# Shaping an antibody against an S24 family peptidase

An aspartate in a short helix near the C-terminus marks this site on the target, an S24 family peptidase from Lachnospiraceae. The binder is an antibody Fv. Every structure and every change in binding here comes from computation, not experiment.

Target sequence: MNKIIQIQEVLEEKRQVYLPNTLLYSKGDFLMDIQGHGMEPDYPDGSTVIVSQHEKVDIKDTGIFLLNEKLMIKELGENELVCKNNNFENIPLSESDTVICIGKVIGICNKDDIIF

Starting antibody: VH: QVQLTESGPGLVAPSQSLSITCTVSGFSLTRSGVHWVRQPPGKGLEWLVVIWPDDDKVYNSALKSRLSISKDNSKSQVFLKMNSLQTDDTAMYYCARLSLSDYWGQGTTLTVSS VL: DIELTQSPATLSVTPGDSVSLSCRASQSLDDQLHWYQQKSHESPRLLIKYATARDSGIPSRFSGSGSGTDFTLSINSVETEDFGMYFCQQSNRRPRTFGGGTKLEIK

Co-folded model of the target and the binder:
């Protein structure tokens, strides 16, 4: 069982949980709970995503970003953060923005697998 | 000692509603989710719905409009409801804990017939 | 929803034969694919979890392989108690889904 930190996006709360030592879960460094519809259908509201800090986030990858101290899940674009849901507007990035990539989203965590 | 036991009406007329109860022991509904799965006679398994400890729920996409699920933690019971029954809803209905280790009930048969 | 396609639908064998059952997914599951056995009049029994890990108490003649979209359950030297239905199930995406099943029957 791998110990991992779960972060709730909307609340930014942290807790320690355990996951099975599987191929998918062994790639992840932390879990993050998603609130909002901007990355649907791929990452639905209420899902828990697996985040890796060992993989590079390239153009078209999904990542966790800290934009001006606000934590969010988006796809990386050239000069923008992209919402996969076409009903949401992309976020253009300017020279005045502070953008930190926290990690790559590599999948969705099954809640049945989380051990507290 | 983990056990799940389904109980339901057995026979129901078309257009009526199904209510089935899953009674669990050996674990808490505050720590594990409970799934419902059905199997028509001679056919495969069809996943229906889950309810997790935090009351989050996911439904089979094709059946979502007819399904509901709830629980009573103090009674260790999970309740499945399905509306607008048709004859092709005839099946064995199982409740299960699908975690690191699986536990399944013995199932309860529902027959939908006039 | 993720579709799981199992093949063959039926596999007729003699005890002692070795067999492989296929499960193919409509999109990548990584390793989030599980195998179940179901004998007549019984509840499903978990055999293999996360593509390759045997559940507790499962005989070593059962093994799982694959990742992504192509998965295989292998039974080395089938025993008479192994006849029945085999289902794959994915837990990678909501909702969970099962494959259509493979019947393993005596020749």
């Amino acid at each position: 069982m791998n110990k991992i930190i779960q972060i709730q996006e909307v609340l930014e709360e942290k807790r320690q949980v355990y996951l099975p030592n599987t191929l998918l879960y062994s790639k992840g460094d932390f879990l993050m709970d998603i609130q909002g519809h901007g990355m649907e259908p791929d990452y639905p509201d209420g899902s828990t995503v697996i985040v890796s800090q060992h993989e590079k986030v390239d153009i078209k990858d999904t990542g966790i970003f800290l934009l001006n101290e606000k934590l969010m899940i988006k796809e990386l674009g050239e000069n923008e953060l992209v919402c996969k849901n076409n009903n949401f507007e992309n976020i253009p990035l300017s020279e005045s923005d502070t953008v930190i990539c926290i990690g790559k989203v590599i999948g969705i965590c099954n809640k049945d697998d989380i051990i507290f | 000692q983990v056990q799940l036991t389904e109980s339901g009406p057995g026979l129901v007329a078309p257009s009526q509603s199904l209510s089935i109860t899953c009674t669990v022991s050996g674990f808490s509904l505050t720590r594990s989710g409970v799934h419902w799965v059905r199997q028509p006679p001679g056919k495969g398994l069809e996943w229906l719905v889950v309810i997790w400890p935090d009351d989050d729920k996911v439904y089979n996409s094709a059946l979502k409009s007819r399904l509901s699920i709830s629980k009573d933690n103090s009674k260790s019971q999970v309740f499945l409801k399905m509306n607008s029954l048709q004859t092709d809803d005839t099946a064995m209905y199982y409740c299960a804990r699908l975690s690191l280790s699986d536990y399944w009930g013995q199932g309860t048969t529902l027959t939908v017939s006039s | 929803d993720i579709e799981l396609t199992q093949s063959p639908a039926t596999l007729s064998v003699t005890p002692g034969d070795s067999v492989s059952l296929s499960c193919r997914a409509s999109q990548s599951l990584d390793d989030q694919l599980h195998w179940y056995q179901q004998k007549s009049h019984e509840s499903p029994r978990l055999l293999i979890k996360y593509a390759t890990a045997r559940d507790s108490g499962i005989p070593s003649r059962f093994s799982g392989s694959g990742s992504g979209t192509d998965f295989t359950l292998s039974i080395n030297s089938v025993e008479t108690e192994d006849f029945g239905m085999y289902f794959c199930q994915q837990s990678n995406r909501r909702p969970r889904t099962f494959g259509g099943g493979t019947k393993l029957e005596i020749k």

HC and LC denote the antibody's heavy and light chains, each numbered sequentially; residues without a prefix belong to the target. Initially, that aspartate, D112, meets HC H35, HC W52, HC S99 and LC R96, while the light chain also reaches L23 and L24. Each candidate is compared with the parent sequence, the best design so far.

## Candidate 1: HC L100F + LC R94Y

HC L100 packs against M1, P20 and I115, while LC R94 sits near the similarly charged K111. Would this candidate outcompete the starting antibody?

Yes, it is predicted to, and it becomes the parent sequence. In a shifted pose, HC F100 lies against N2 and P20. LC Y94 forms a backbone hydrogen bond with D42 and packs against P44, S47 and I108. Exchanging repulsion for aromatic packing probably helps, though neither substitution is tested alone.

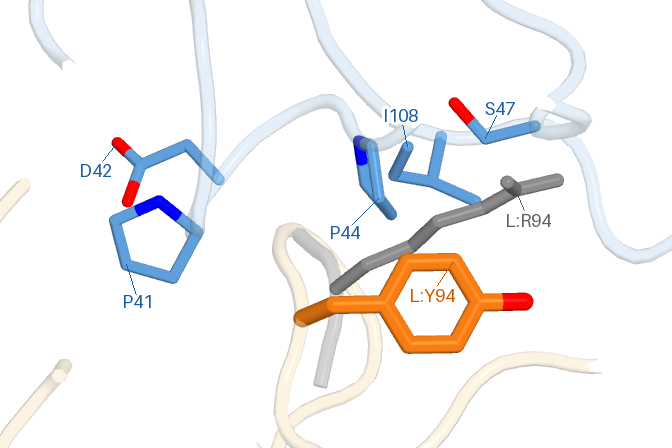
LC R94Y near the target's D42, P44, S47 and I108, with the old side chain gray, the new one orange and target residues blue. Only one of the repeated predictions is pictured each time, with dashes for its possible hydrogen bonds; the text goes by what most predictions agree on, which may be fewer bonds.

## Candidate 2: LC N92L

LC N92, in CDR-L3, hydrogen-bonds to the backbone of I106 and pairs its own backbone with I108. Does leucine diminish binding?

Yes, predicted binding falls. LC L92 keeps the I108 pairing and reaches L24 but loses the I106 bond. Leucine's side chain cannot hydrogen-bond, and the added packing apparently fails to compensate.

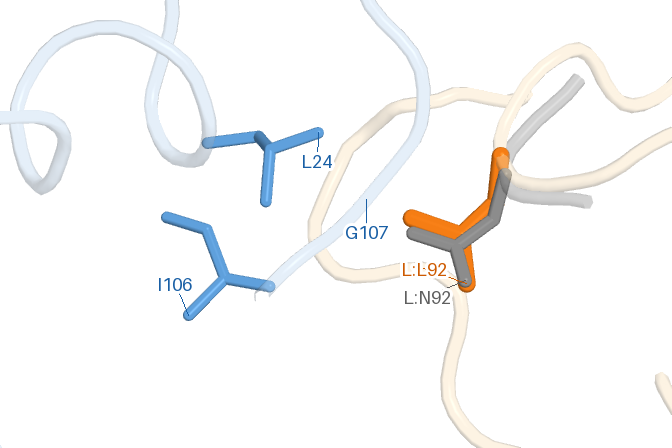
LC N92L beside the target's L24, I106 and G107.

## Candidate 3: HC D54V

HC D54, in CDR-H2, forms a salt bridge with K111. With valine here, would the complex be more or less stable?

About equally stable in the model, so the parent sequence stays. HC V54 has no lasting target contact. The bridge seems dispensable, perhaps because HC D56 also pairs with K111.

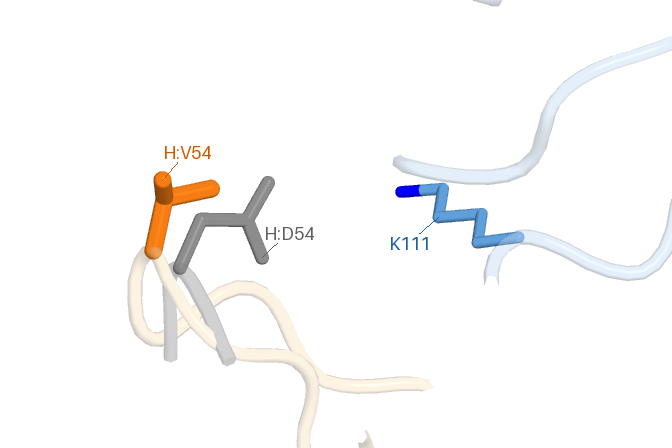
HC D54V near the target's K111.

## Candidate 4: LC D31N

LC D31, in CDR-L1, rests against L23 and hydrogen-bonds to the backbone of L23 and L24. Is asparagine beneficial, detrimental or neutral?

Strongly detrimental, by prediction, with no reliable binding pose emerging. These leucines begin a helix, where exposed backbone NH groups typically welcome a carboxylate. A neutral amide may be a poor replacement despite its similar shape.

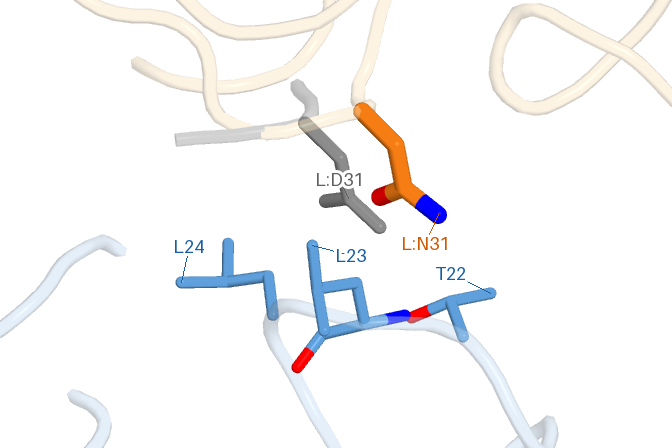
LC D31N beside the target's T22, L23 and L24.

## Candidate 5: LC D31L + LC Y50R

LC D31 holds that same helix backbone, and LC Y50, in CDR-L2, packs against T22 and hydrogen-bonds to D113. Would this pair outcompete the parent sequence?

No, it is expected to lose badly, and its placement is uncertain. Arginine could in principle pair with D113, but it lacks tyrosine's ring, and leucine again removes the carboxylate. Either change could be responsible.

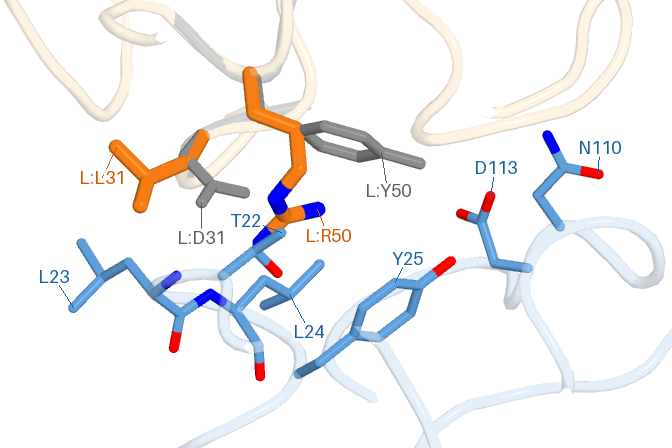
LC D31L + LC Y50R on the parent sequence's pose, near the target's T22, L23, L24 and D113.

## Candidate 6: HC R97L + LC Y50V

HC R97, in CDR-H3, only grazes D112, while LC Y50 spans T22 and D113. Is binding diminished?

Yes, sharply in the prediction, which settles on no dependable pose. Valine has neither tyrosine's reach nor its hydroxyl, although losing a positive charge near D112 may also matter.

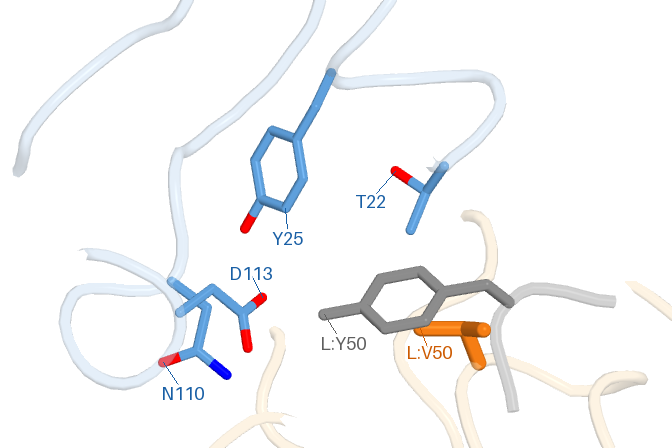
LC Y50V near the target's T22, Y25, N110 and D113.

## Candidate 7: HC G33A + HC S99A

The backbone of HC G33 hydrogen-bonds to D112, and HC S99 packs against the same aspartate. Would these alanines make the complex more or less stable?

Much less stable, as modelled. The pose moves, both alanines merely brush D112, and HC L98 loses its backbone bond to N110. HC H35 and HC W52 regain hydrogen bonds to D112, apparently too little to compensate. An added methyl or a missing hydroxyl could each disturb the fit.

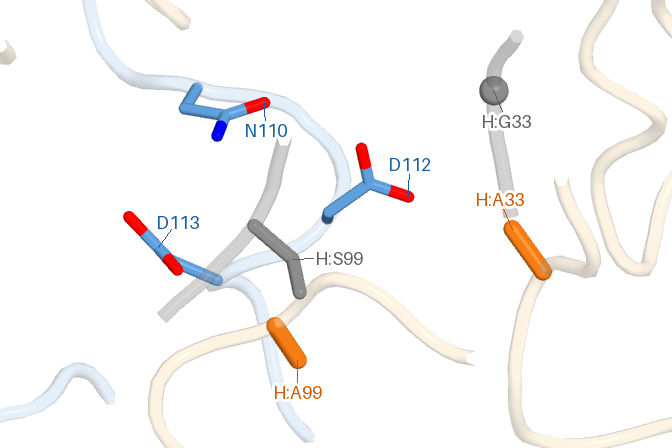
HC G33A + HC S99A around the target's N110, D112 and D113.

## Candidate 8: HC W52R

HC W52, in CDR-H2, lays its ring against K111 and D112. Is arginine beneficial, detrimental or neutral?

The prediction is detrimental. HC R52 still packs against K111 and gains a salt bridge with D112. However, the pose shifts, HC G33 releases D112, and HC D54 and HC D56 release K111. The new charge pair seems to cost more than it supplies.

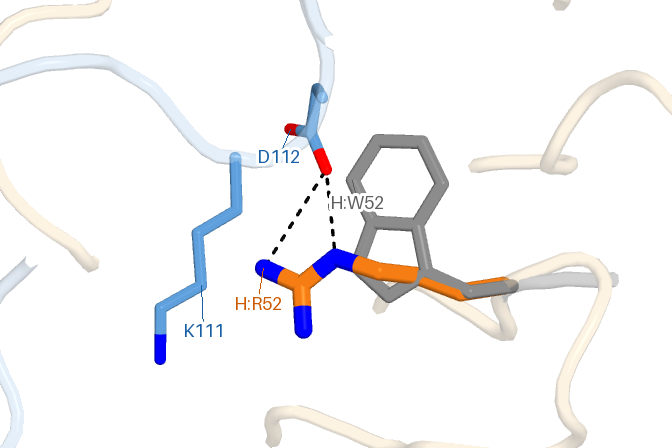
HC W52R beside the target's K111 and D112, with the parent sequence laid onto the new pose.

## Candidate 9: HC S32R + HC G33R

In CDR-H1, HC S32 skims D112 and HC G33 bonds to it through the backbone. Would arginines here outcompete the parent sequence?

No, they are predicted to lose heavily, with no convincing pose. Their charge complements D112, but their bulk may prevent the loop's close approach.

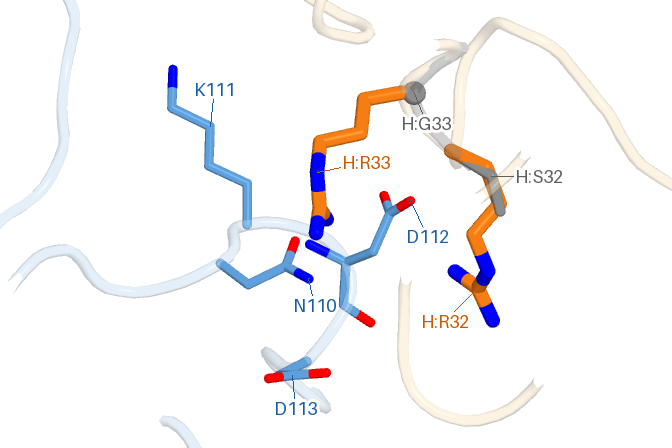
HC S32R + HC G33R on the parent sequence's pose, near the target's N110, K111, D112 and D113.

## Candidate 10: HC S32L + LC R93S

HC S32 makes only glancing contact with D112. LC R93 packs against D42 and Y43 and forms a salt bridge with D42. Do these substitutions diminish binding?

Yes, computed binding weakens, and the antibody adopts a different pose. HC L32 reaches I115, but LC S93 has no persistent contact. Losing arginine's length and charge is a plausible cause, though the effects are not separated.

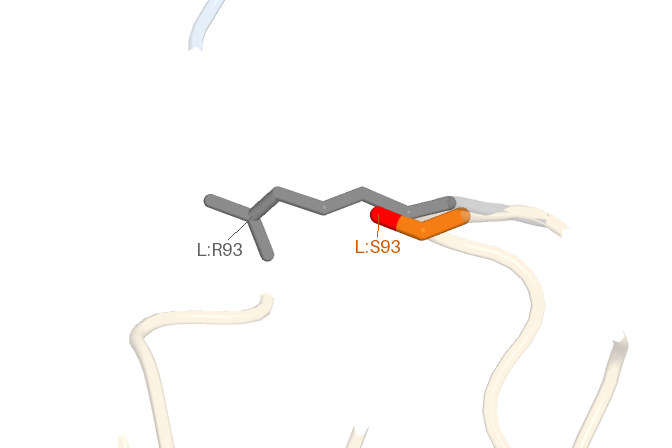
LC R93S with the parent sequence laid onto the new pose and no target residue near enough to draw.

## Candidate 11: HC D56E + LC N92R

HC D56 forms a salt bridge with K111, and LC N92 bonds to the backbone of I106 and I108. Would the complex become more or less stable?

Far less stable is the prediction, and no trustworthy pose appears. Glutamate preserves the charge, so suspicion falls more on the long arginine crowding the target's strand, but this remains an inference.

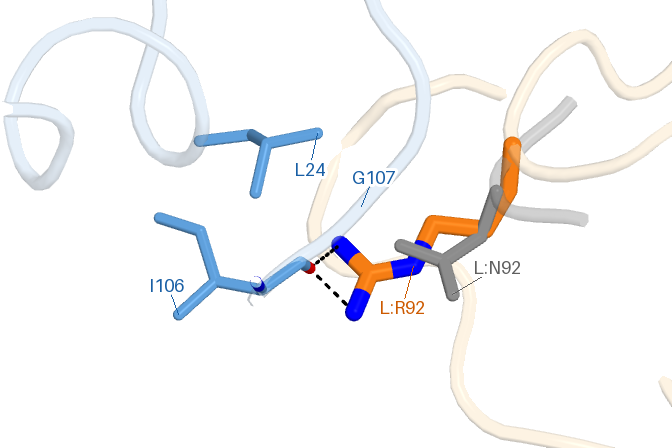
LC N92R beside the target's L24, I106 and G107.

## Candidate 12: HC S32M + LC S91D

HC S32 only just reaches D112, and LC S91, in CDR-L3, only just reaches I108. Is this pair beneficial, detrimental or neutral?

It is predicted to be beneficial and becomes the parent sequence. HC M32 packs against D112, while LC D91 lightly touches I108 and N110. Elsewhere, HC F100 reaches T22, LC Y50 hydrogen-bonds to Y25, and HC D54 lets go of K111. These contacts do not reveal which substitution helps.

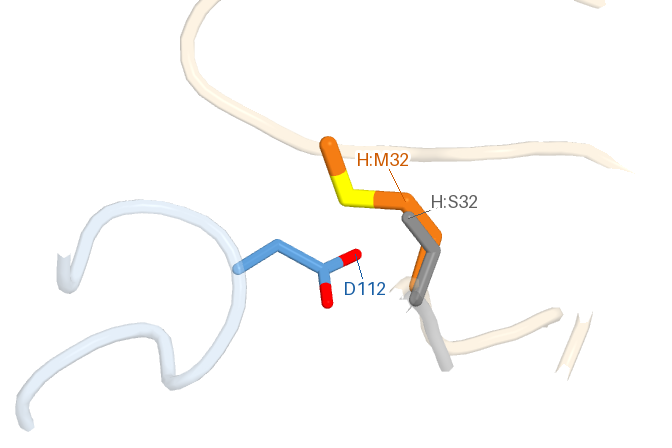
HC S32M beside the target's D112.

## Candidate 13: HC D56N + LC N92L

HC D56 still pairs with K111, and LC N92 with the backbone of I106 and I108. Would this candidate outcompete the new parent sequence?

No, the model puts it far behind. HC N56 hydrogen-bonds to the backbone of D45 and packs against G46. LC L92 again trades the I106 bond for contact with L24. That trade was unfavorable in candidate 2, making leucine the likelier cause.

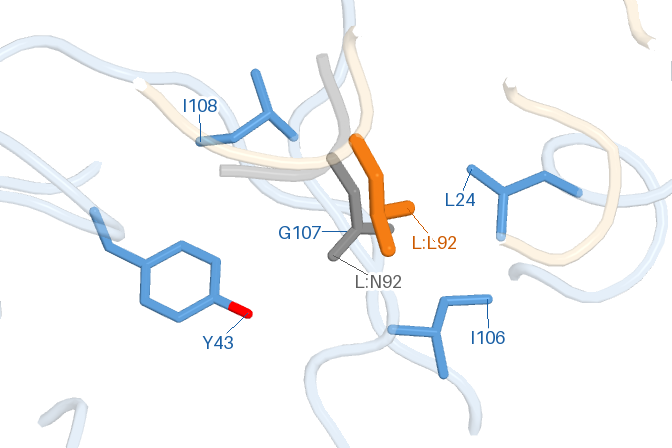
LC N92L among the target's L24, Y43, I106, G107 and I108.

## Candidate 14: HC M32S

HC M32 packs against D112. Does restoring serine diminish binding?

No, predicted binding is essentially undiminished, and the parent sequence keeps its methionine. HC S32 hardly reaches D112, so that packing seems to add little. This points to LC S91D as the source of the gain in candidate 12, although its faint contacts do not explain why.

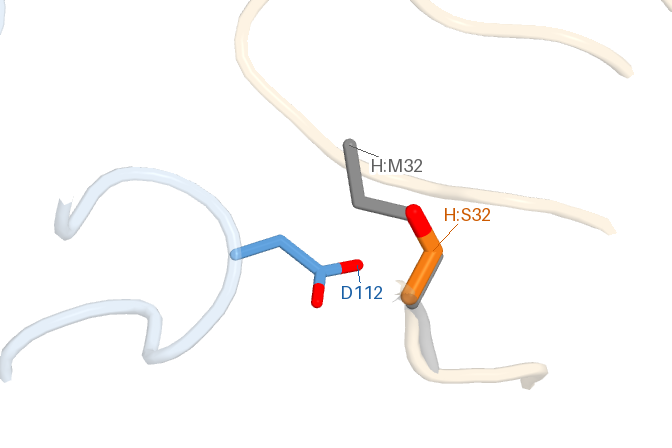
HC M32S beside the target's D112.

## Candidate 15: LC Q32F + LC N92W

LC Q32 packs against L24 and hydrogen-bonds to the backbone of I108, while LC N92 bonds to I106 and I108. Would aromatics make the complex more or less stable?

Much less stable, according to a prediction that cannot place the antibody reliably. Although the nearby target side chains are hydrophobic, their backbone probably needs the amides, and the rings may also crowd it.

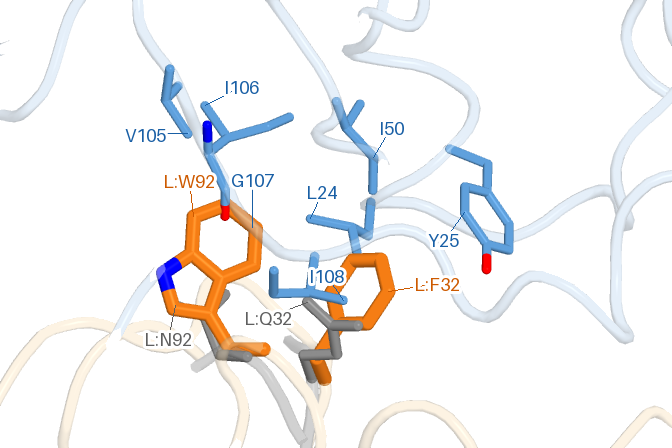
LC Q32F + LC N92W on the parent sequence's pose, near the target's L24, Y25, I106, G107 and I108.

## Candidate 16: HC D56N

HC D56 forms its salt bridge with K111. On its own, is asparagine beneficial, detrimental or neutral?

Beneficial, as computed, and this becomes the parent sequence. HC N56 again bonds to the backbone of D45 and packs against G46. A neutral amide may suit this acidic loop better than a carboxylate does. Elsewhere, LC D31 exchanges L24 for a salt bridge with K27, and LC R93 loses its bridge to D42. The result further implicates LC N92L in candidate 13.

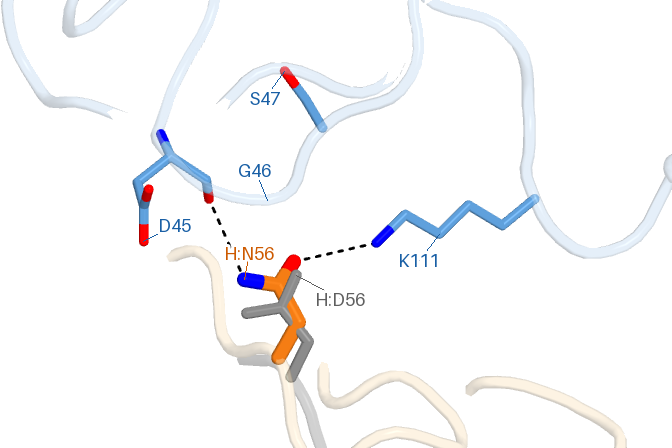
HC D56N near the target's D45, G46, S47 and K111.

## Candidate 17: HC G33Y + HC W52T

HC G33 bonds to D112 through its backbone, and HC W52 covers K111 and D112. Would this pair outcompete the parent sequence?

No, it is expected to lose by a wide margin, with no credible pose. Tyrosine may obstruct the approach to D112, while threonine removes a broad packing surface.

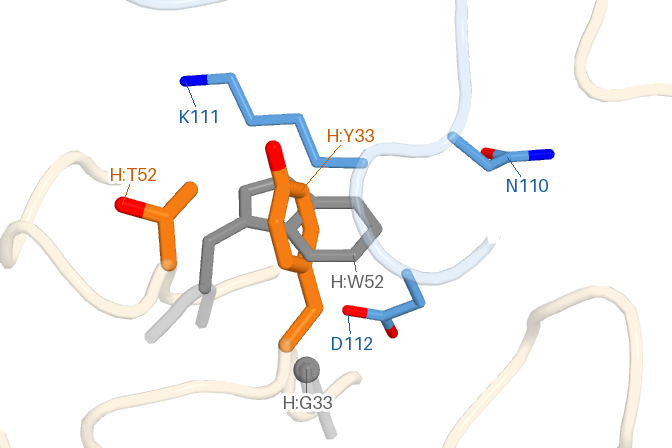
HC G33Y + HC W52T near the target's N110, K111 and D112.

## What this target wants

Candidate 16 is the best overall, with a confidently modelled interface and far better predicted binding than the start. It carries HC S32M + HC D56N + HC L100F + LC S91D + LC R94Y.

Final antibody: VH: QVQLTESGPGLVAPSQSLSITCTVSGFSLTRMGVHWVRQPPGKGLEWLVVIWPDDNKVYNSALKSRLSISKDNSKSQVFLKMNSLQTDDTAMYYCARLSFSDYWGQGTTLTVSS VL: DIELTQSPATLSVTPGDSVSLSCRASQSLDDQLHWYQQKSHESPRLLIKYATARDSGIPSRFSGSGSGTDFTLSINSVETEDFGMYFCQQDNRYPRTFGGGTKLEIK

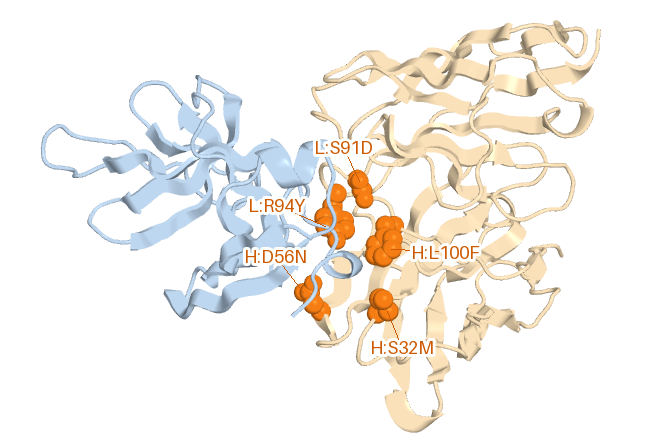
The final complex, with the target pale blue, the antibody pale orange and side chains that differ from the start as orange spheres.

Around K111 and D112, the predictions favor close fit, with tryptophan at HC 52 and, tentatively, glycine at HC 33 and serine at HC 99. HC 32 accepts serine or methionine, and HC 54 tolerates valine.

Along the target's backbone, they favor compact polar side chains: asparagine at LC 92 for I106, asparagine at HC 56 for D45, and aspartate at LC 31 beside the L23–K27 helix. Glutamine at LC 32 and aspartate at LC 91 have less direct support.

For packing, they favor LC Y50 against T22, Y25 and D113, LC R93 against D42 and Y43, LC Y94 against P44 and I108, and HC F100 against P20, though each is tested only alongside another change.

The predictions argue against removing the LC 31 carboxylate, putting hydrophobic or bulky residues at LC 92, enlarging HC 33, or adding arginine simply because an acidic residue is nearby.